# Substitutions in a nanobody against inositol-phosphate phosphatase

The target is an inositol-phosphate phosphatase from Actinomycetes, possibly a single domain of the enzyme.

Target sequence: MSVFDVIGCSADELLNVGVAMAARGANVIRDLHGETGTISFKSSPTDAVTAADAASDTAIRGVLAARRVGDGLISEDGPPAASSTALRWVVDPLDGTTNYVHGLPHIAVSVACEALVDGAWQAIVGVVSDVLRDEVFSAVLGCGARLGEAAISVNEPVTLSRAVVATGFGYRPAVRQRQADALRRVAPIVADVRATGSSALDLCWTAAGRIDAYWEDELSPWDWAAGRLIVREAGGWTSVLGDGILAAGPHLHAELDTLLTG

Starting nanobody (VHH): EVQLVESGGGQVETGGSLRLSCQASGSGVTIDFAAWFRQRPGKEREFVATILVPGGSTTYGSSVKGRFTISRDNAKSTVYLQMNSLKPEDTAVYYCYAVTPDSSSWGQGTQVTVSS

Here is the predicted structure of the unmutated complex.
Amino acid sequence: MSVFDVIGCSADELLNVGVAMAARGANVIRDLHGETGTISFKSSPTDAVTAADAASDTAIRGVLAARRVGDGLISEDGPPAASSTALRWVVDPLDGTTNYVHGLPHIAVSVACEALVDGAWQAIVGVVSDVLRDEVFSAVLGCGARLGEAAISVNEPVTLSRAVVATGFGYRPAVRQRQADALRRVAPIVADVRATGSSALDLCWTAAGRIDAYWEDELSPWDWAAGRLIVREAGGWTSVLGDGILAAGPHLHAELDTLLTG
Amino acid sequence: EVQLVESGGGQVETGGSLRLSCQASGSGVTIDFAAWFRQRPGKEREFVATILVPGGSTTYGSSVKGRFTISRDNAKSTVYLQMNSLKPEDTAVYYCYAVTPDSSSWGQGTQVTVSS
Repeated sequence: MSVFDVIGCSADELLNVGVAMAARGANVIRDLHGETGTISFKSSPTDAVTAADAASDTAIRGVLAARRVGDGLISEDGPPAASSTALRWVVDPLDGTTNYVHGLPHIAVSVACEALVDGAWQAIVGVVSDVLRDEVFSAVLGCGARLGEAAISVNEPVTLSRAVVATGFGYRPAVRQRQADALRRVAPIVADVRATGSSALDLCWTAAGRIDAYWEDELSPWDWAAGRLIVREAGGWTSVLGDGILAAGPHLHAELDTLLTG
Repeated sequence: EVQLVESGGGQVETGGSLRLSCQASGSGVTIDFAAWFRQRPGKEREFVATILVPGGSTTYGSSVKGRFTISRDNAKSTVYLQMNSLKPEDTAVYYCYAVTPDSSSWGQGTQVTVSS
């Protein structure tokens, strides 16, 4: 008996809702971002990102309200909604806010559907839209991960010395100090390091084999809920790292876990 | 596919006031989010104001805060921008952007010219 049999919904229905949510958010962000990449917002960066966040959140909630009566919602922006269906959506309406402010291309919408199974929420659908590249990453539990229509997989096996790894940084100086210490341990050993500014896209790029791993130790659920499922359905391993995540193919995951937790 | 029509632009002297309107056309259109942007001559488009219709929460760009007020008339599917204490640097084409349950779109813009 699949989780979809238990909840009484088809995987296709929920995936289509998630894709529609991510698409509406992405379209609104593109509309507000403009052709030249928002350099015009440098004098008021907080105001510009607030408008894009609010507009994307509004558009996403519109799809959810029209398509899914009673599902819960956890969103970075706006109020949560309790679930009466044992389904909830975990949403980041705009991932990569610093990138958005600076006109850098790594910005995304992240949408996950979770089902309550045995007292715990489990991701069953994940969708991440790369807004400016117009790429859509998706996964359904047990059905693999995709970029558009193409199946994707993590790189495996990858040794530390050949790995291109990504990480990210929190906002508080104390958190950044801890993260810098972790990077000092990893950087001399791996082939290269990236800090792209979008957790959702780093997870998806790991799933697609564009990079070999991603870690960050202070994140919120909406940062990784979709991307974690996409990595796992692409054959990757994920584990908890502090309040965040470590994601890679199985061989590299084991080696990075030792470096990051030792 | 909602269509938005801005109006209320024109020429005004420094210190004057104008009220811009943005009306969504279409039967029964609900505006859930609206924003005003402007493009000054030779400059890139910049944020002016937002209104999030549930709750009526508003935000403003730093250059207009205290002088401009965004508001909405639900019955008319219309968003307004009241612009007071206008300065020559407020000269721009003003664009409305709106999100409805089914669509999002830009208006075609209305010119505001503030003479010294």

Numbering runs sequentially along each chain, not by an antibody scheme. The site comprises helical stretches around target R24–L32 and D47–A59, with loop residues I39–S43 between them. The binder meets it with both CDR and framework residues.

All structures and binding outcomes here are computed, not measured. Each round starts from the best design so far, called the reference.

## Round 1: D102Y and S104E

With D102Y and S104E installed in CDR3, the binder is predicted to be far inferior. In the reference, binder S104 hydrogen-bonds to target D31, and D102 grazes target R24. The variant cannot be placed reliably. A glutamate near D31 could be repelled, but the two effects are not separated. Both substitutions are dropped.

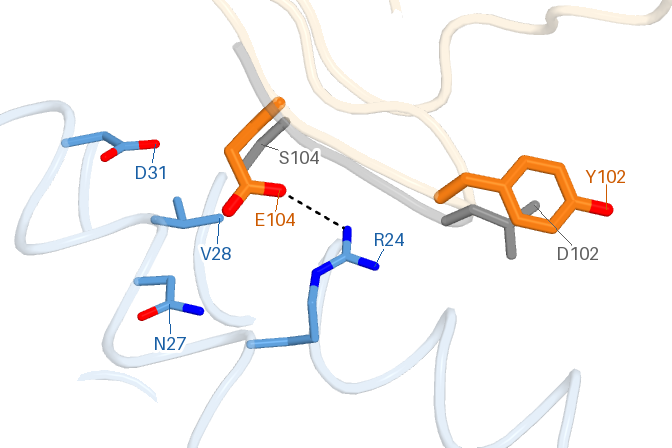
Binder S104E and D102Y near target R24, N27, V28 and D31, with old side chains gray, new ones orange and target residues blue. The close-ups each come from a single predicted structure, whose polar contacts are dashed; the text follows the consensus of the predictions, so the two can differ.

## Round 2: Y97N and D102E

Against the reference, Y97N with D102E is predicted to give a much poorer binder. Y97, in CDR3, lies against target D31 and L32 and hydrogen-bonds to D31. No dependable binding mode emerges for the variant. Losing the ring is a plausible cause, although D102E may contribute.

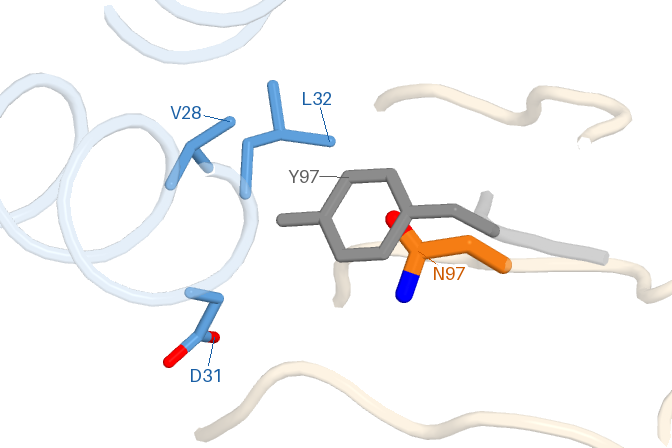
Binder Y97N with target V28, D31 and L32.

## Round 3: D32L and L52V

After D32L and L52V, predicted affinity is higher. Binder position 32, in CDR1, only brushes target T58, before and after. In CDR2, V52 keeps a light touch on T58 and adds one on target A54, while binder F33 loses contact with target A51.

These small shifts do not explain the gain. Removing a charge beside a largely nonpolar patch may help, but neither substitution can be credited alone. Both enter the reference.

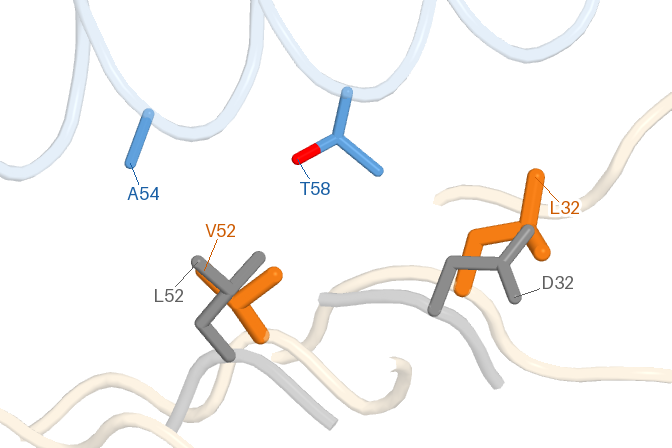
Binder L52V and D32L with target A54 and T58.

## Round 4: Y97R

Relative to the reference, Y97R makes the modelled interaction far weaker. Arginine could in principle pair with target D31, yet the variant finds no convincing placement. A flexible, charged chain is probably a poor replacement for a ring resting against target L32.

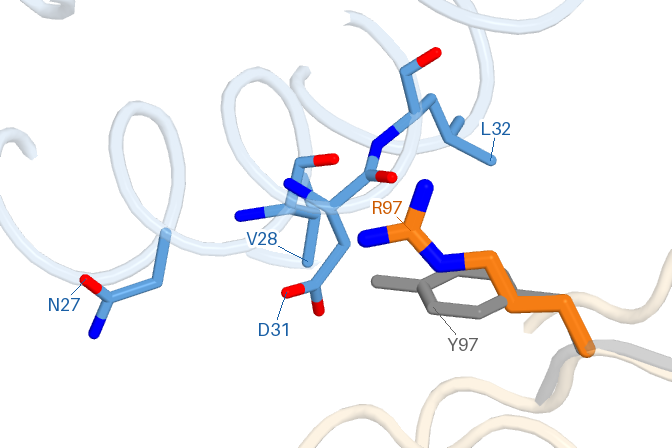
Binder Y97R, laid onto the earlier design's pose, with target N27, V28, D31 and L32.

## Round 5: Y97H

With Y97H installed, the binder is expected to be far inferior. Its position on the target becomes uncertain, so no new contacts can be read. Histidine is aromatic but smaller and more polar than tyrosine, which suggests that the surface at target D31 and L32 needs a more hydrophobic ring.

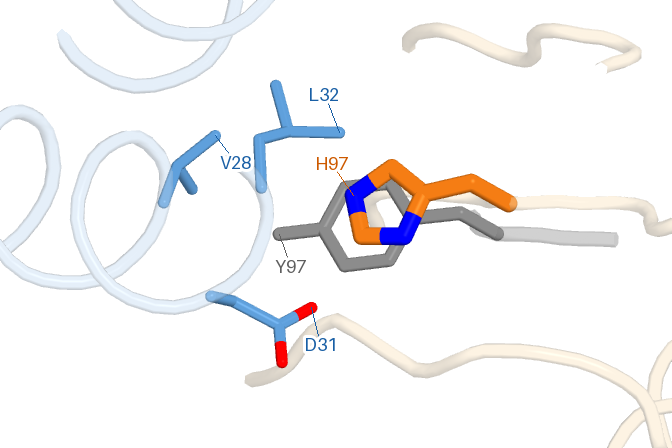
Binder Y97H with target V28, D31 and L32.

## Round 6: P54A

Against the reference, P54A is predicted to give a better binder. Neither proline nor alanine at this CDR2 position makes a lasting target contact, so the contacts offer no explanation. Releasing proline's backbone constraint may let the loop settle more favorably. P54A is carried forward.

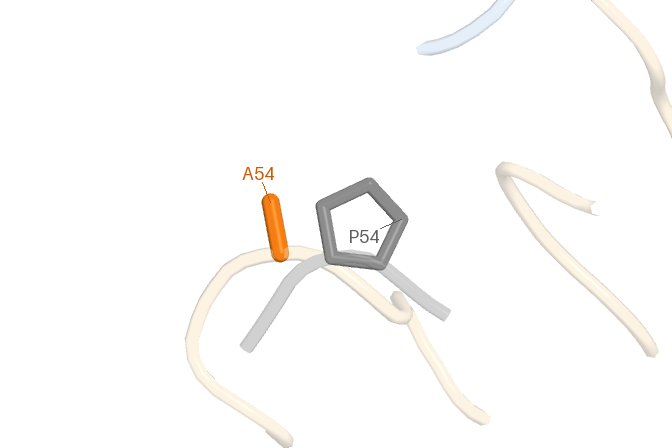
Binder P54A, with no target residue close enough to draw.

## Round 7: P101M

After P101M, computed affinity is lower. P101, in CDR3, only skims target R24. Methionine makes a backbone hydrogen bond to R24 and reaches target G62, but binder S103 loses the backbone bond to R24 that it has in the reference. Proline may hold the loop in a shape worth more than the added contact, and it stays.

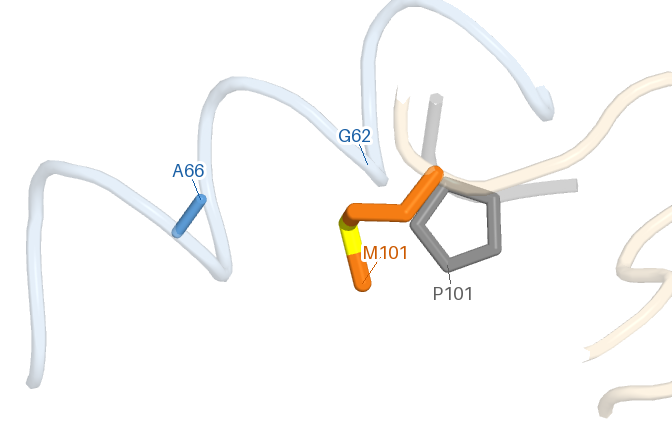
Binder P101M with target G62 and A66.

## Round 8: F33L and Y97F

Relative to the reference, F33L with Y97F makes the predicted interaction much weaker. In CDR1, L33 still covers target A54, A55 and T58. F97 stays against target D31 and L32 but lacks tyrosine's contact with V28 and its hydrogen bond to D31. Binder W106 also loses its bond to the D31 backbone. This round alone cannot apportion the damage, and the pair is dropped.

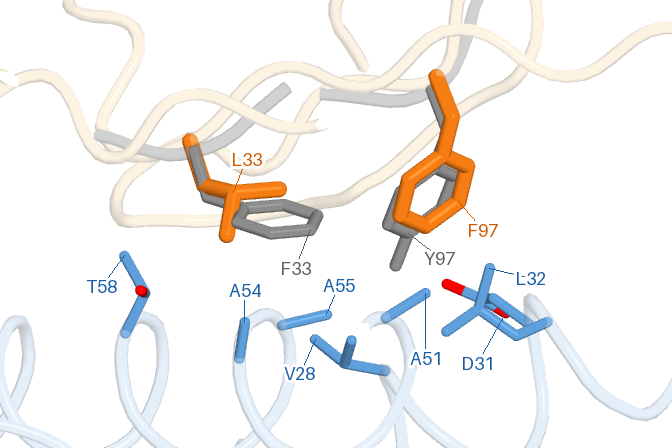
Binder F33L and Y97F with target V28, D31, L32, A51, A54, A55 and T58.

## Round 9: F33L

With only F33L installed, the binder is predicted to be inferior, by a smaller margin than the pair. Leucine meets the same target residues as phenylalanine, but binder T50 loses target A51, and W106 again loses its bond to the target D31 backbone. The broad ring may set how the whole binder sits against the helix.

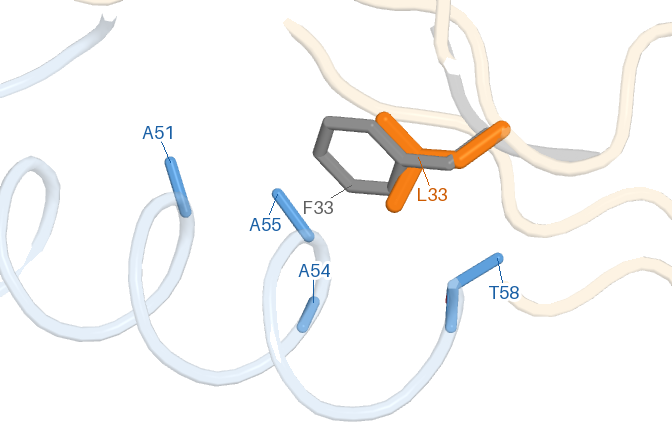
Binder F33L with target A51, A54, A55 and T58.

## Round 10: D102T

Against the reference, D102T is predicted to leave binding about unchanged. Either residue makes only glancing contact with target R24, so the negative charge appears to contribute little. The reference keeps D102.

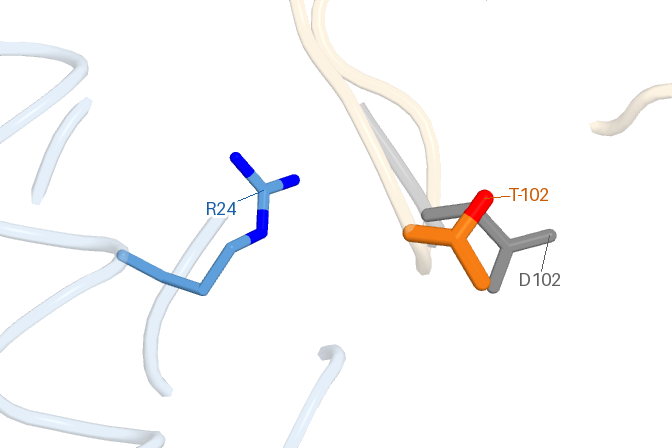
Binder D102T with target R24.

## Round 11: T100V

After T100V, expected affinity is about the same. This CDR3 residue hydrogen-bonds to target R24 through its backbone, and the similarly shaped valine preserves that bond. The hydroxyl seems dispensable, but the substitution is not carried forward.

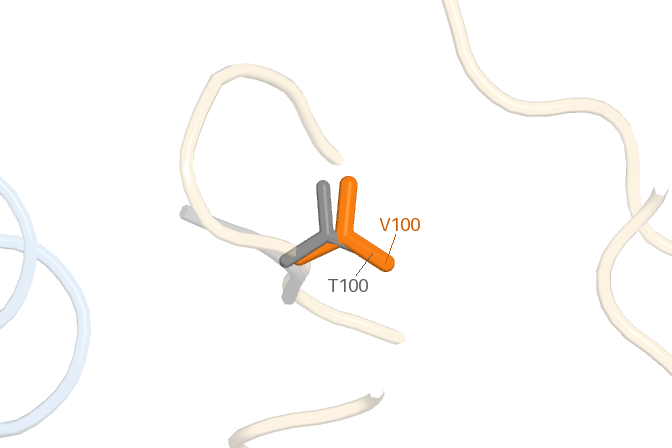
Binder T100V, with no target residue near enough to draw.

## Round 12: F33V

Relative to the reference, F33V makes the computed interaction far weaker. Phenylalanine spans target A54, A55 and T58, whereas the valine variant has no trustworthy docked position. The decline from phenylalanine through leucine to valine suggests that these small target side chains leave room that a large binder residue must fill.

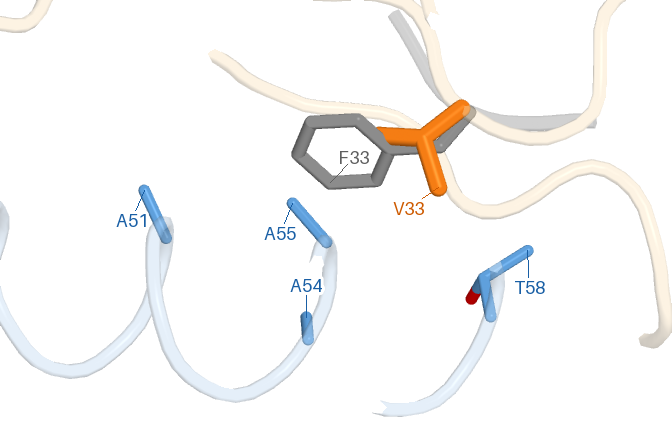
Binder F33V with target A51, A54, A55 and T58.

## Round 13: Y97F

With Y97F installed, the binder is predicted to be superior. The hydrogen bond to target D31 goes with the hydroxyl, but the ring remains against target V28, D31 and L32. In the binder framework, E44 gains contact and a hydrogen bond with target S40, and R45 meets target I39.

The ring therefore seems to be what matters, and removing the hydroxyl may let the framework settle onto the target loop. Y97F joins the reference. Its effect depends on context, since alongside F33L in round 8 it deepens the predicted loss.

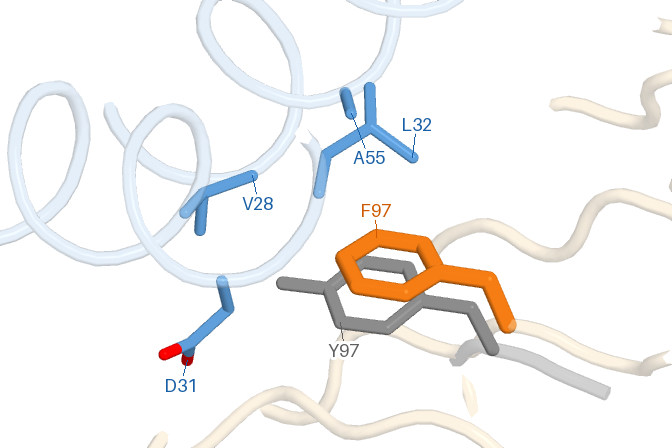
Binder Y97F with target V28, D31, L32 and A55.

## Round 14: F33R and T100W

Against the reference, F33R with T100W is predicted to give a much poorer binder. The nanobody adopts a different pose. R33 contacts target A54, forms a salt bridge with D57, and hydrogen-bonds to T58 and the backbones of A54 and D77, but sits near the like charge of target R61. W100 loses the backbone bond to target R24 and holds no stable contact.

The new polar bonds apparently fail to make up for the original fit. Neither substitution is isolated, and neither is kept.

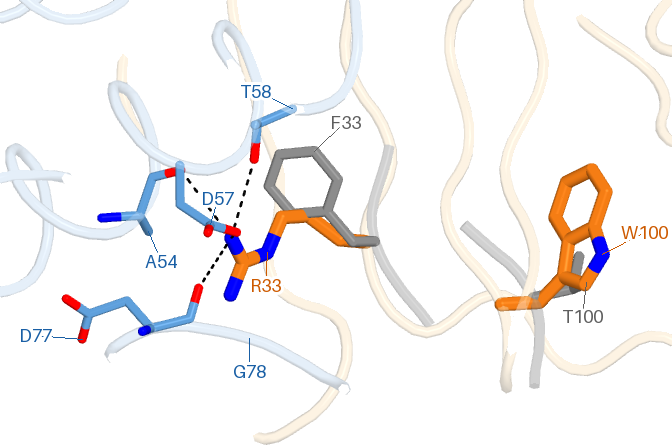
Binder F33R and T100W, with the old binder laid onto the new pose, beside target A54, D57, T58, D77 and G78.

## Round 15: F97M and D102T

After F97M and D102T, predicted affinity is far lower. Methionine retains target L32 but loses V28 and D31, and binder W106 loses its bond to the D31 backbone. A new backbone bond from binder S62 to target D47 does not compensate. T102 still grazes target R24, and D102T alone is neutral on an earlier reference, so the missing ring is the likelier cause.

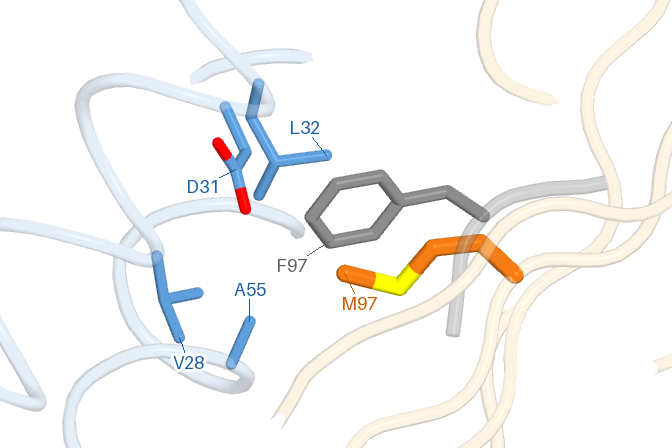
Binder F97M with target V28, D31, L32 and A55.

## Round 16: V99L

Relative to the reference, V99L makes the modelled interaction neither clearly stronger nor weaker. The longer CDR3 side chain keeps target V28 and A59 and adds T58, while binder S103 loses its backbone bond to target R24. Gain and loss may cancel, and V99 stays.

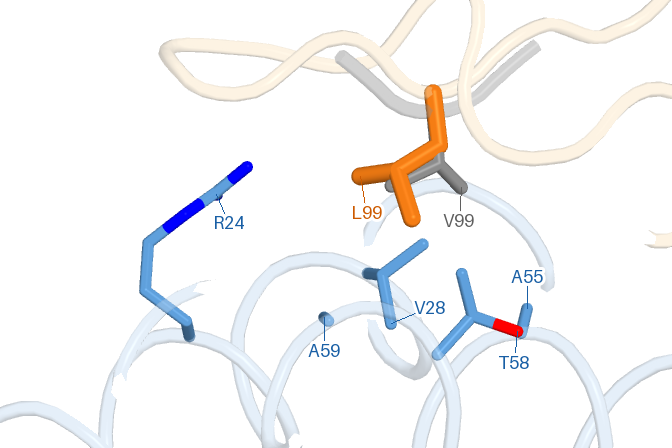
Binder V99L with target R24, V28, A55, T58 and A59.

## Round 17: L32I

With L32I installed in CDR1, the binder is expected to be roughly equivalent. Isoleucine sits more firmly against target T58, but binder V99 loses target A59. This looks like another even trade, and the reference stands.

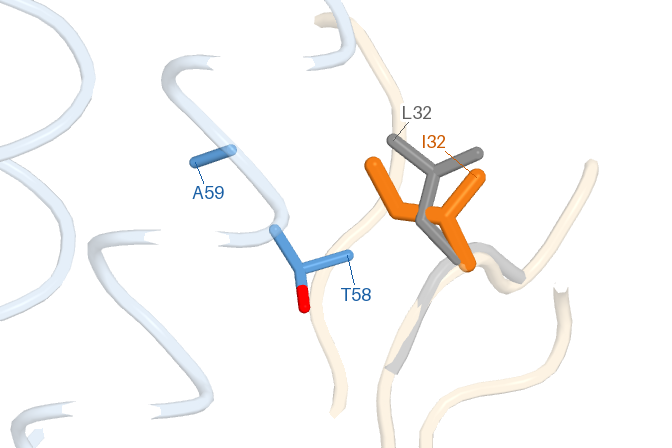
Binder L32I with target T58 and A59.

## The final design

The best design is the reference from round 13, carrying D32L, L52V, P54A and Y97F. It is predicted to bind far better than the start, with a confidently modelled interface.

Final sequence: EVQLVESGGGQVETGGSLRLSCQASGSGVTILFAAWFRQRPGKEREFVATIVVAGGSTTYGSSVKGRFTISRDNAKSTVYLQMNSLKPEDTAVYYCFAVTPDSSSWGQGTQVTVSS

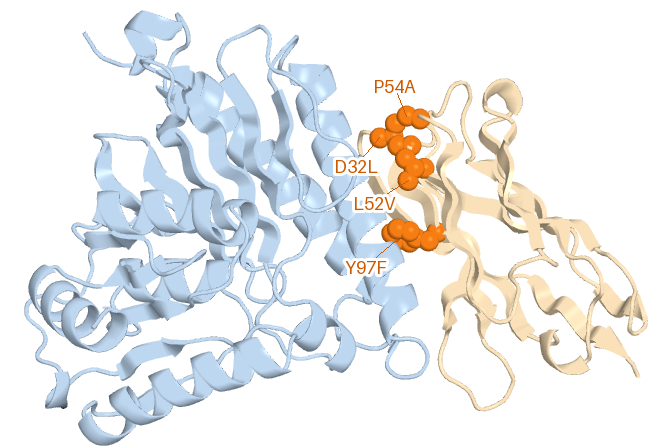
The final complex, with the target pale blue, the binder pale orange and side chains that differ from the start as orange spheres.

## What this target wants from a binder

The predictions favor phenylalanine at binder positions 33 and 97. F33 covers target A54, A55 and T58, and smaller aliphatic residues do worse there. F97 lies against target V28, D31 and L32. Tyrosine is the next best there, while every variant with asparagine, histidine, arginine or methionine fares far worse.

Around these rings, the modelled binder holds target R24 through the backbones of T100, P101 and S103, and target D31 through S104 and W106. Binder V99 and T50 add helix contacts, and framework F37, E44, R45 and F47 extend the interface over the target loop and nearby helices. Those framework positions are untested.

At the edge, the predictions favor binder L32 with V52, alanine at 54 and proline at 101. They tolerate L32I, V99L, T100V and D102T individually. They argue against shrinking or replacing the two rings with polar or charged groups and, more tentatively, against an acid beside target D31. Added contacts bring no predicted benefit here when they come at the cost of the existing hydrogen bonds to target R24 or D31 from the binder's backbone or W106.